# Designing a minibinder against the repressor of oqxAB

The target is the Rrf2 family transcriptional repressor of oqxAB, from Pseudomonadota.

Target sequence: MVDLRFSSALQIMLSVANAAQLGVDIVSSAQLAVGLNSNPSFVRKLLVPLSQAGLLSSIKGKFGGVTLGKAPAQITLADIYVAINPTRKLFASRDDIPHRCFVTANMDRIFEDVSTRSQAAVLGVLAELTLERYLREYAVRS

Starting binder sequence: MSEERREELRYQIRLHEDLFAKYWRGEEKLRRAGRLTPDQDEQFRLTLAWIRRRIRELERELAQ

The predicted pose of the binder on its target:
């Protein structure tokens, strides 16, 4: 499955971190949308959960925006993933079946086990990758 | 083109000009502090050039 929200959230985090390195601490959602070639509404929808997770800090007002909430070395890609995927579901369950048999009840347990193991593997990989690791590459080639 | 689109282009140009000014001042701030590294100097050059190109593209569309 293509997770456009995760890739966009990662790019937002890199953009804010790169701007801070260049002496630009506060960036508005409209200014972030410039770099993402995206609309400000989509950007704002991602900024909310990133701020709630402490990865960004919000500054209110008409000259407001976001700043980095933690040092890039303290931010993992797992932190970003979790912030924008609160349910962390990889697979959809079949909720549209009006009647359930014995087999269907076992499939719910099977889907839960598969989803749990898959999510743990994904989070394990992402937790080893820091924002700092990729910041240098983003800054030079953007 | 519609007046709505023309106003959107003017807004986008102003937004990009403000962003350019932020990075230009960021470079000056680091230069005054003696903290401007060669890597940062290149980053500023690329960023400012990119923003300027975007402004030119928007100005060309506005002139149509």
């Amino acid at each position: 499955m293509v997770d456009l929200r995760f890739s966009s959230a990662l790019q937002i985090m890199l953009s804010v971190a790169n701007a801070a390195q260049l002496g630009v601490d506060i960036v508005s959602s409209a200014q972030l949308a410039v770099g993402l070639n995206s609309n400000p509404s989509f950007v704002r929808k991602l900024l909310v959960p990133l701020s709630q997770a402490g990865l960004l800090s919000s500054i209110k007002g008409k000259f407001g925006g976001v700043t980095l909430g933690k040092a890039p070395a303290q931010i993992t890609l797992a932190d970003i993933y979790v912030a924008i995927n609160p349910t962390r579901k990889l697979f959809a369950s079949r909720d549209d079946i009006p009647h359930r048999c014995f087999v269907t009840a076992n499939m719910d347990r099977i889907f839960e086990d598969v989803s749990t193991r898959s999510q743990a593997a994904v989070l394990g990989v992402l937790a080893e990758l820091t924002l700092e690791r990729y910041l240098r590459e983003y800054a030079v080639r953007s | 083109m519609s007046e709505e689109r023309r106003e959107e282009l003017r807004y986008q140009i102003r937004l990009h000009e403000d962003l350019f000014a932020k990075y230009w001042r960021g470079e000056e701030k680091l230069r005054r502090a003696g903290r401007l590294t060669p890597d940062q100097d290149e980053q500023f050059r690329l960023t400012l050039a990119w923003i300027r190109r975007r402004i030119r593209e928007l100005e060309r569309e506005l002139a149509q």

Every structure and effect on binding described here is a computer prediction, presumably reasonable but not measured.

## Around target L22 and V34

Q: Each step is compared with the reference, the best design so far, which is initially the starting binder. Binder Q40, on helix 2, hydrogen-bonds to the backbone of target Q21 and rests against target L22. Judge the Q40F variant: does predicted binding drop?

A: Yes, it drops. The variant has no reliable placement on the target, so its contacts are unknown. Phenylalanine may be too bulky or too nonpolar for this spot.

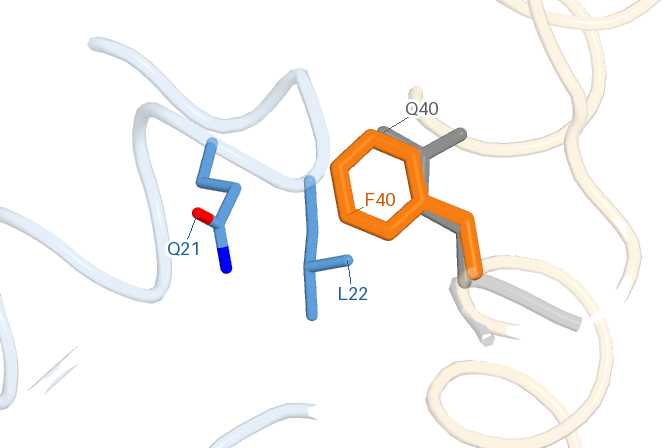
Q40F beside target Q21 and L22, with the old side chain in gray, the new one in orange and target residues in blue. Only one of the repeated predictions is pictured each time, with dashes for its possible hydrogen bonds; some don't hold up in repeat predictions, and the text doesn't count them.

Q: Binder Q43, a turn further along, touches target L22 and A139. Does Q43M undermine what the reference already does well?

A: Yes, it is predicted to, and the binding position becomes uncertain. Although both target residues are nonpolar, glutamine's polar tip may matter in a way the contacts do not reveal.

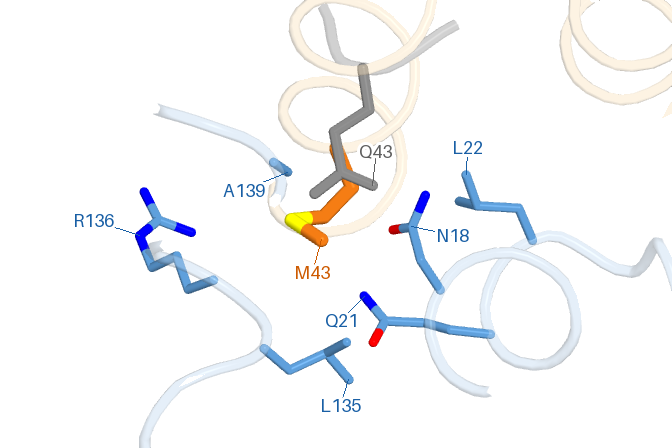
Q43M among target N18, Q21, L22, L135, R136 and A139.

Q: Binder W50, also on helix 2, lies against target V34. Classify the effect of W50L on predicted affinity: enhancing, neutral or detrimental?

A: Detrimental. No dependable complex emerges. Leucine is still hydrophobic, but probably cannot cover the valine as the broad tryptophan ring does.

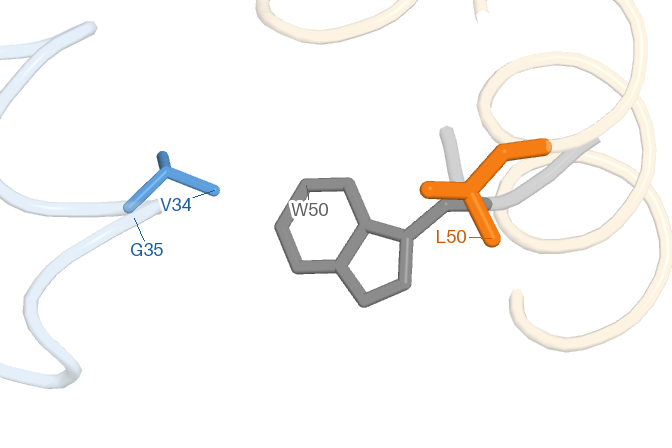
W50L near target V34 and G35.

## The target's loop and its neighboring helices

Q: Binder K22, on helix 1, packs against target V24 and Q31, and hydrogen-bonds to both Q31 and the backbone of target I26. Gain, loss or no change from K22W?

A: A large predicted loss, with no clear docking position. Tryptophan's rigid ring is unlikely to reproduce the two hydrogen bonds made from the end of lysine's flexible chain.

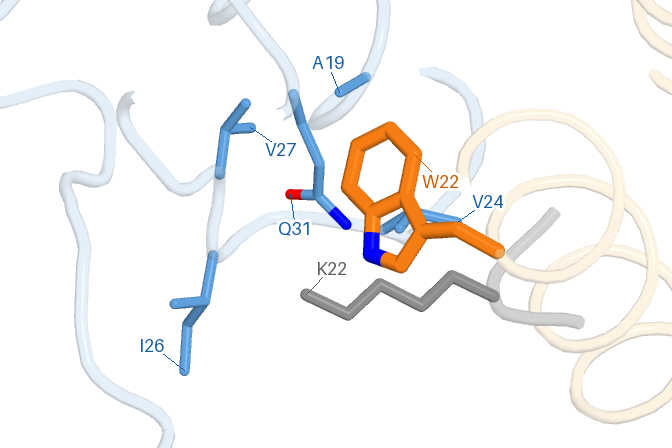
K22W with target A19, V24, I26, V27 and Q31.

Q: Binder Y23 contacts target A19, L22 and V24, while binder Q43 meets target L22 and A139. Is a variant with Y23G and Q43F worth synthesizing for tighter binding?

A: No, it is predicted to bind far worse, and its interface cannot be trusted. Glycine removes a packed ring and may loosen helix 1, while phenylalanine may crowd its neighbors. The blame cannot be assigned to either alone.

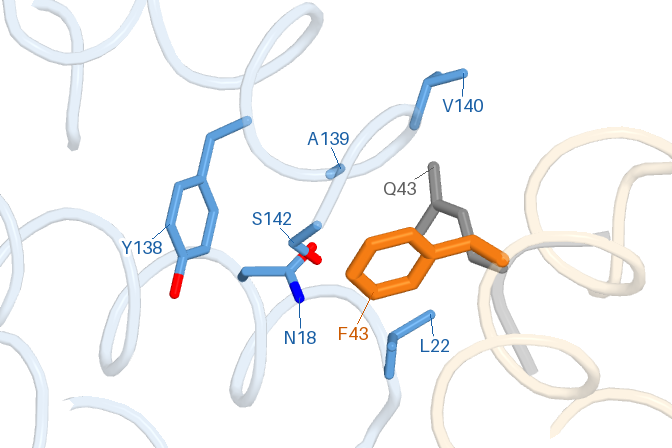
Q43F, overlaid on the reference's pose, with target N18, L22, Y138, A139, V140 and S142.

Q: Binder Q43 still lies against target L22 and A139 in the reference. Judge the Q43R variant: does predicted binding drop?

A: Yes, it drops sharply, leaving the binder's placement unresolved. Arginine's length and charge may fit poorly here. Since methionine also loses, the site seems to prefer glutamine's neutral, polar side chain.

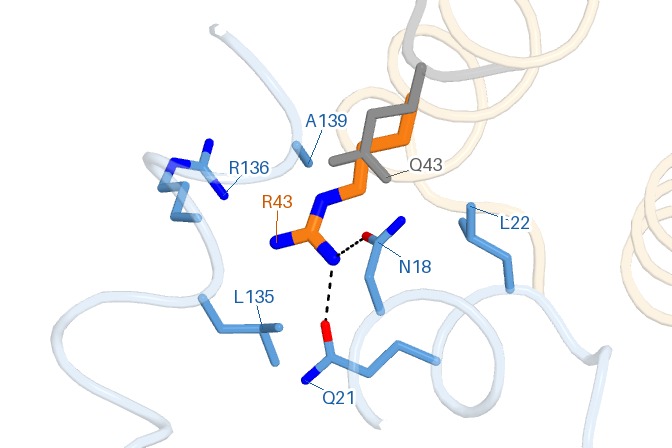
Q43R amid target N18, Q21, L22, L135, R136 and A139.

Q: Binder L15 touches target A30, Q31 and V34, and binder K22 hydrogen-bonds to target I26 and Q31. Does combining L15I with K22W undermine the reference?

A: Yes, severely, according to the prediction, which yields no credible arrangement of the two chains. K22W is already very costly alone, so this says little about isoleucine at position 15.

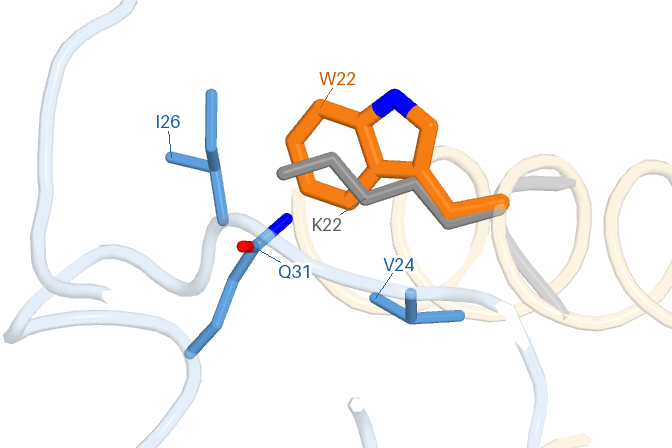
K22W, overlaid on the reference's pose, beside target V24, I26 and Q31.

Q: Binder G26, on helix 1, only grazes target L22 and G23. Is the effect of G26E on predicted affinity enhancing, neutral or detrimental?

A: Strongly detrimental, and no new contacts can be assigned with confidence. Glycine's lack of a side chain probably lets the helix approach the target's loop, leaving little room for glutamate.

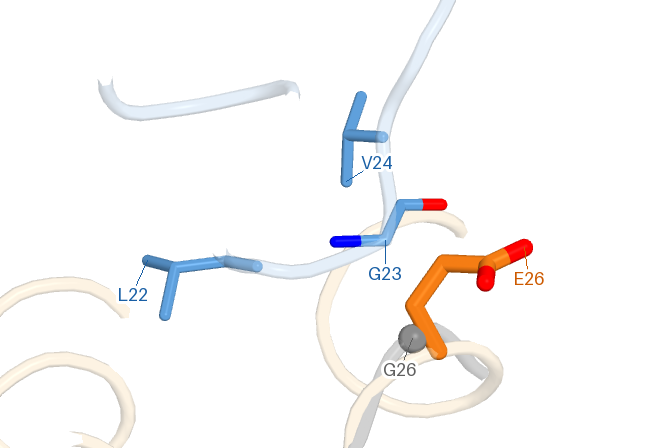
G26E, overlaid on the reference's pose, with target L22, G23 and V24.

Q: Binder Q40 hydrogen-bonds to the backbone of target Q21 and touches target L22. Gain, loss or no change from Q40K?

A: A predicted gain, and Q40K joins the reference. Lysine keeps the contact with target L22 but gives up the hydrogen bond. Elsewhere, binder K29 gains a salt bridge to target D25, and binder Y23 loses contact with target A19. A small shift of the binder that brings the charges together may outweigh those losses.

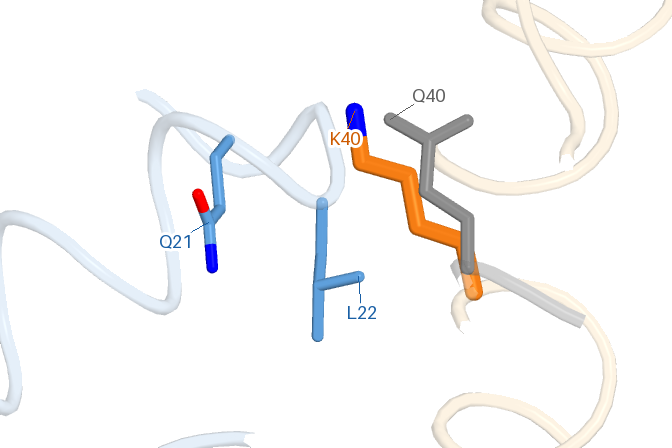
Q40K next to target Q21 and L22.

## The patches at target Q31 and L22

Q: Binder L15 now rests on target A30 and Q31, while binder K22 retains its hydrogen bonds to target I26 and Q31. If tighter binding is the goal, is L15Q with K22W worth making?

A: No, binding is expected to be much weaker, and no reliable complex is found. Every variant carrying K22W fares badly, which points to the loss of lysine's interactions. The separate effect of L15Q is unknown.

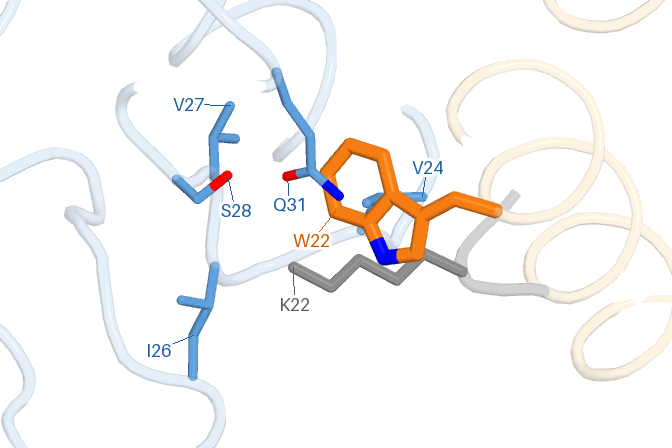
K22W near target V24, I26, V27, S28 and Q31.

Q: Binder Q12 brushes target V34, and binder L15 sits against target A30 and Q31. Judge the variant with Q12R and L15V: does predicted binding drop?

A: No, it climbs, and both substitutions enter the reference. Binder R12 makes no lasting contact with the target, while V15 keeps both of leucine's partners. These contacts do not explain the gain, and neither substitution can take sole credit.

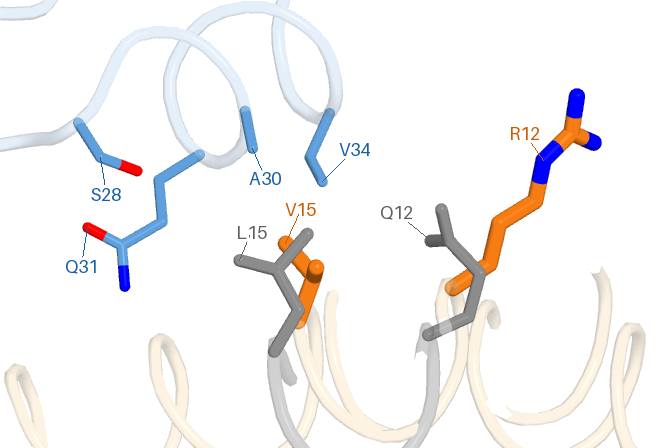
L15V and Q12R with target S28, A30, Q31 and V34.

Q: Binder F44, on helix 2, presses against target L22. Does F44I undermine what the reference does well?

A: No, it builds on it in the prediction, and F44I is carried forward. Isoleucine still meets target L22, and binder L30 gains a contact with target G23. The smaller hydrophobic side chain may let the binder settle closer to the loop.

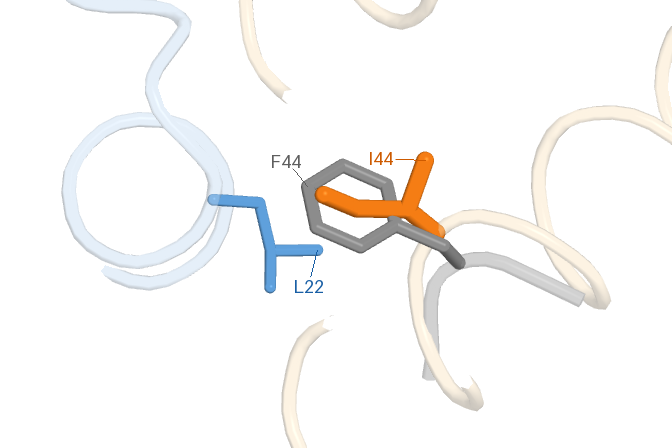
F44I beside target L22.

Q: Binder G26 remains in faint contact with target L22 and G23. Classify the effect of G26Q on computed affinity: enhancing, neutral or detrimental?

A: Detrimental, by a wide margin, with the bound geometry left in doubt. Neutral glutamine fails much as charged glutamate does, suggesting that the trouble is size more than charge.

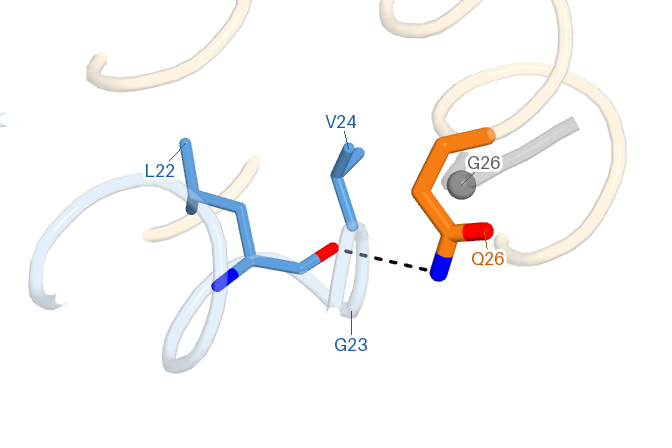
G26Q facing target L22, G23 and V24.

## Binder Y23 and the rim of the interface

Q: Binder Y23 lies against target L22 and V24, and binder L46 just reaches target S142. Gain, loss or no change from Y23F with L46Q?

A: Essentially no predicted change, so the reference stands. Binder F23 keeps both contacts and adds target A19, while Q46 still only skims target S142. Both substitutions could be neutral, or their effects could cancel.

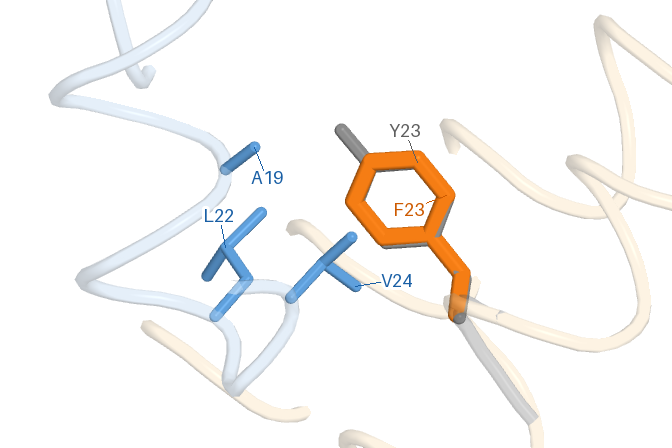
Y23F with target A19, L22 and V24.

Q: Binder L46, on helix 2, has only that light contact with target S142. Is L46Q alone worth synthesizing for tighter binding?

A: Probably not; predicted binding looks unchanged, and the substitution is not kept. Glutamine finds no steady partner on the target, but there is probably little to lose at this peripheral position.

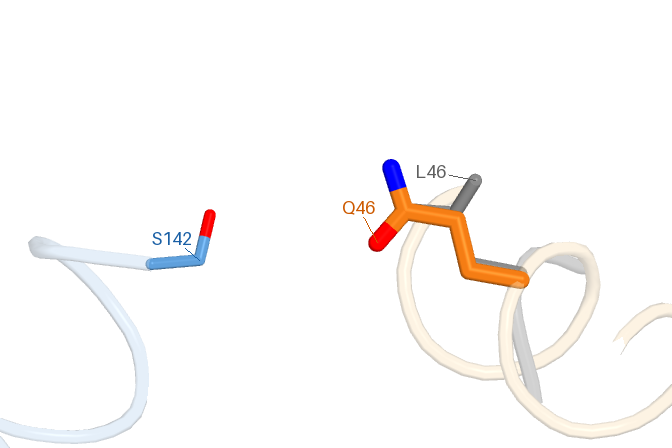
L46Q near target S142.

Q: Binder Y23 covers target L22 and V24. Judge Y23F on its own: does predicted binding drop?

A: No, it holds steady, and the reference keeps tyrosine. Phenylalanine again touches target A19, L22 and V24. The aromatic ring appears to do the work, with little help from the hydroxyl.

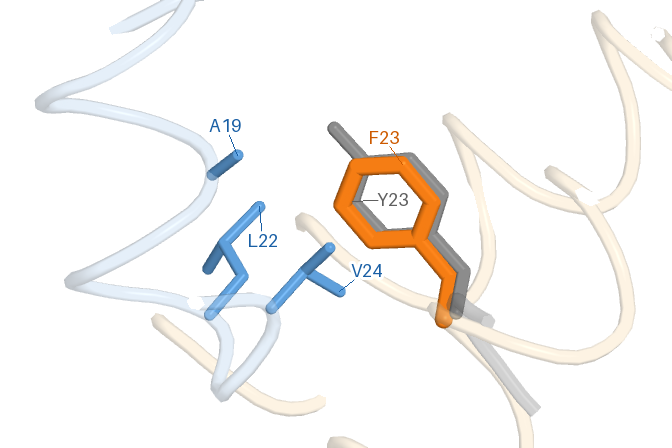
Y23F alongside target A19, L22 and V24.

Q: Binder R56, on helix 2, has no consistent target contact, whereas binder Y23 meets target L22 and V24. Does Y23F with R56A undermine the reference?

A: No, the variant is predicted to keep pace, though it is not adopted. Binder F23 adds target A19 as before, and A56 stays unengaged. Position 56 probably lies too far from the interface to matter much.

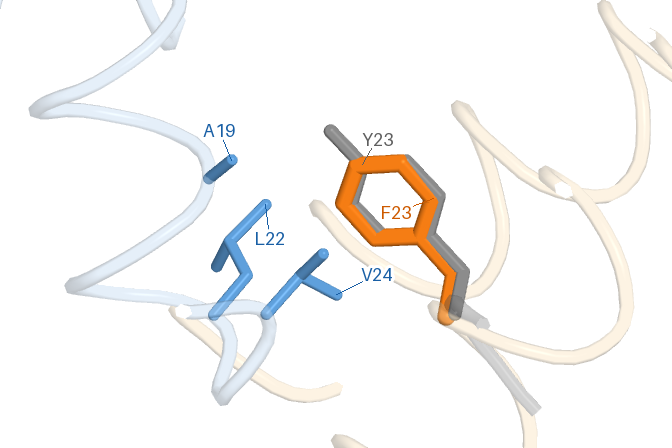
Y23F and the surrounding target residues A19, L22 and V24.

Q: Binder D18, on helix 1, makes glancing contact with target Q31. Is D18E enhancing, neutral or detrimental for predicted affinity?

A: Neutral, so the reference is unchanged. Glutamate's contact with target Q31 is just as slight. The charge is the same, and the extra length apparently reaches nothing useful.

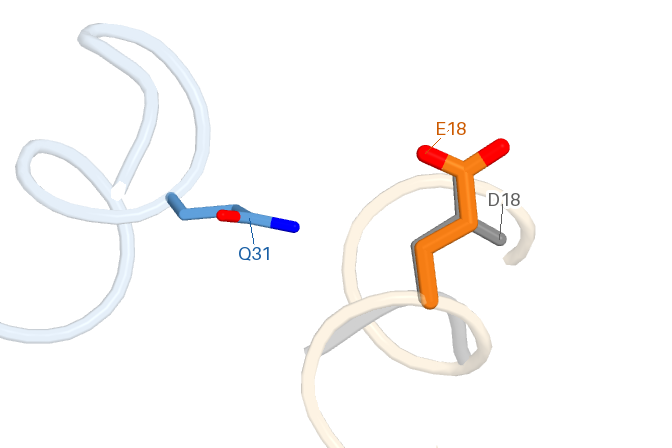
D18E beside target Q31.

## What this target wants from a binder

The best design carries Q12R, L15V, Q40K and F44I. It is predicted to bind far better than the starting binder, and its interface is modelled with confidence.

Final binder sequence: MSEERREELRYRIRVHEDLFAKYWRGEEKLRRAGRLTPDKDEQIRLTLAWIRRRIRELERELAQ

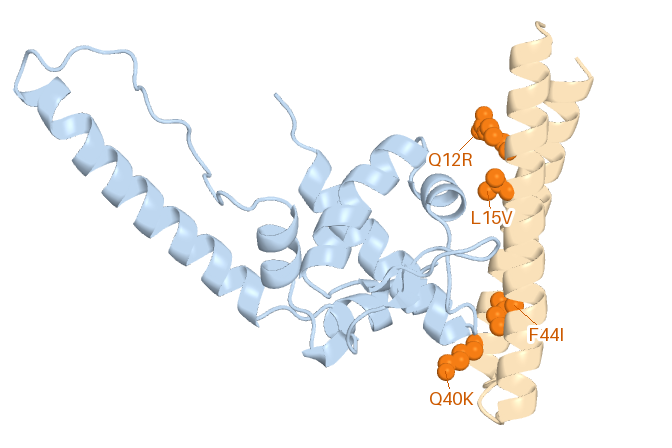
The whole final complex, with the target in pale blue, the binder in pale orange and side chains that differ from the start as orange spheres.

The predictions favor a binder that surrounds target L22, here with Y23, L30, K40, Q43 and I44. At binder position 23, the rings of tyrosine and phenylalanine serve about equally. Lysine is preferred at 40, glutamine at 43, and isoleucine over phenylalanine at 44.

Along the target's loop, they favor polar partners and a close approach. Binder K22 hydrogen-bonds to the backbone of target I26 and to nearby Q31, binder K29 pairs with target D25, and glycine at binder position 26 presumably leaves the loop room. On the adjoining target helix, binder V15 and L19 provide hydrophobic packing around target A30 and Q31, while the rings of binder H16 and W50 cover target V34.

The predictions argue most strongly against tryptophan at binder position 22, glutamate or glutamine at 26, arginine at 43, and Y23G combined with Q43F. They also disfavor Q40F, Q43M and W50L, so a nonpolar partner on the target does not make every hydrophobic side chain suitable. The substitutions tried at binder positions 18, 46 and 56 make little difference to computed binding.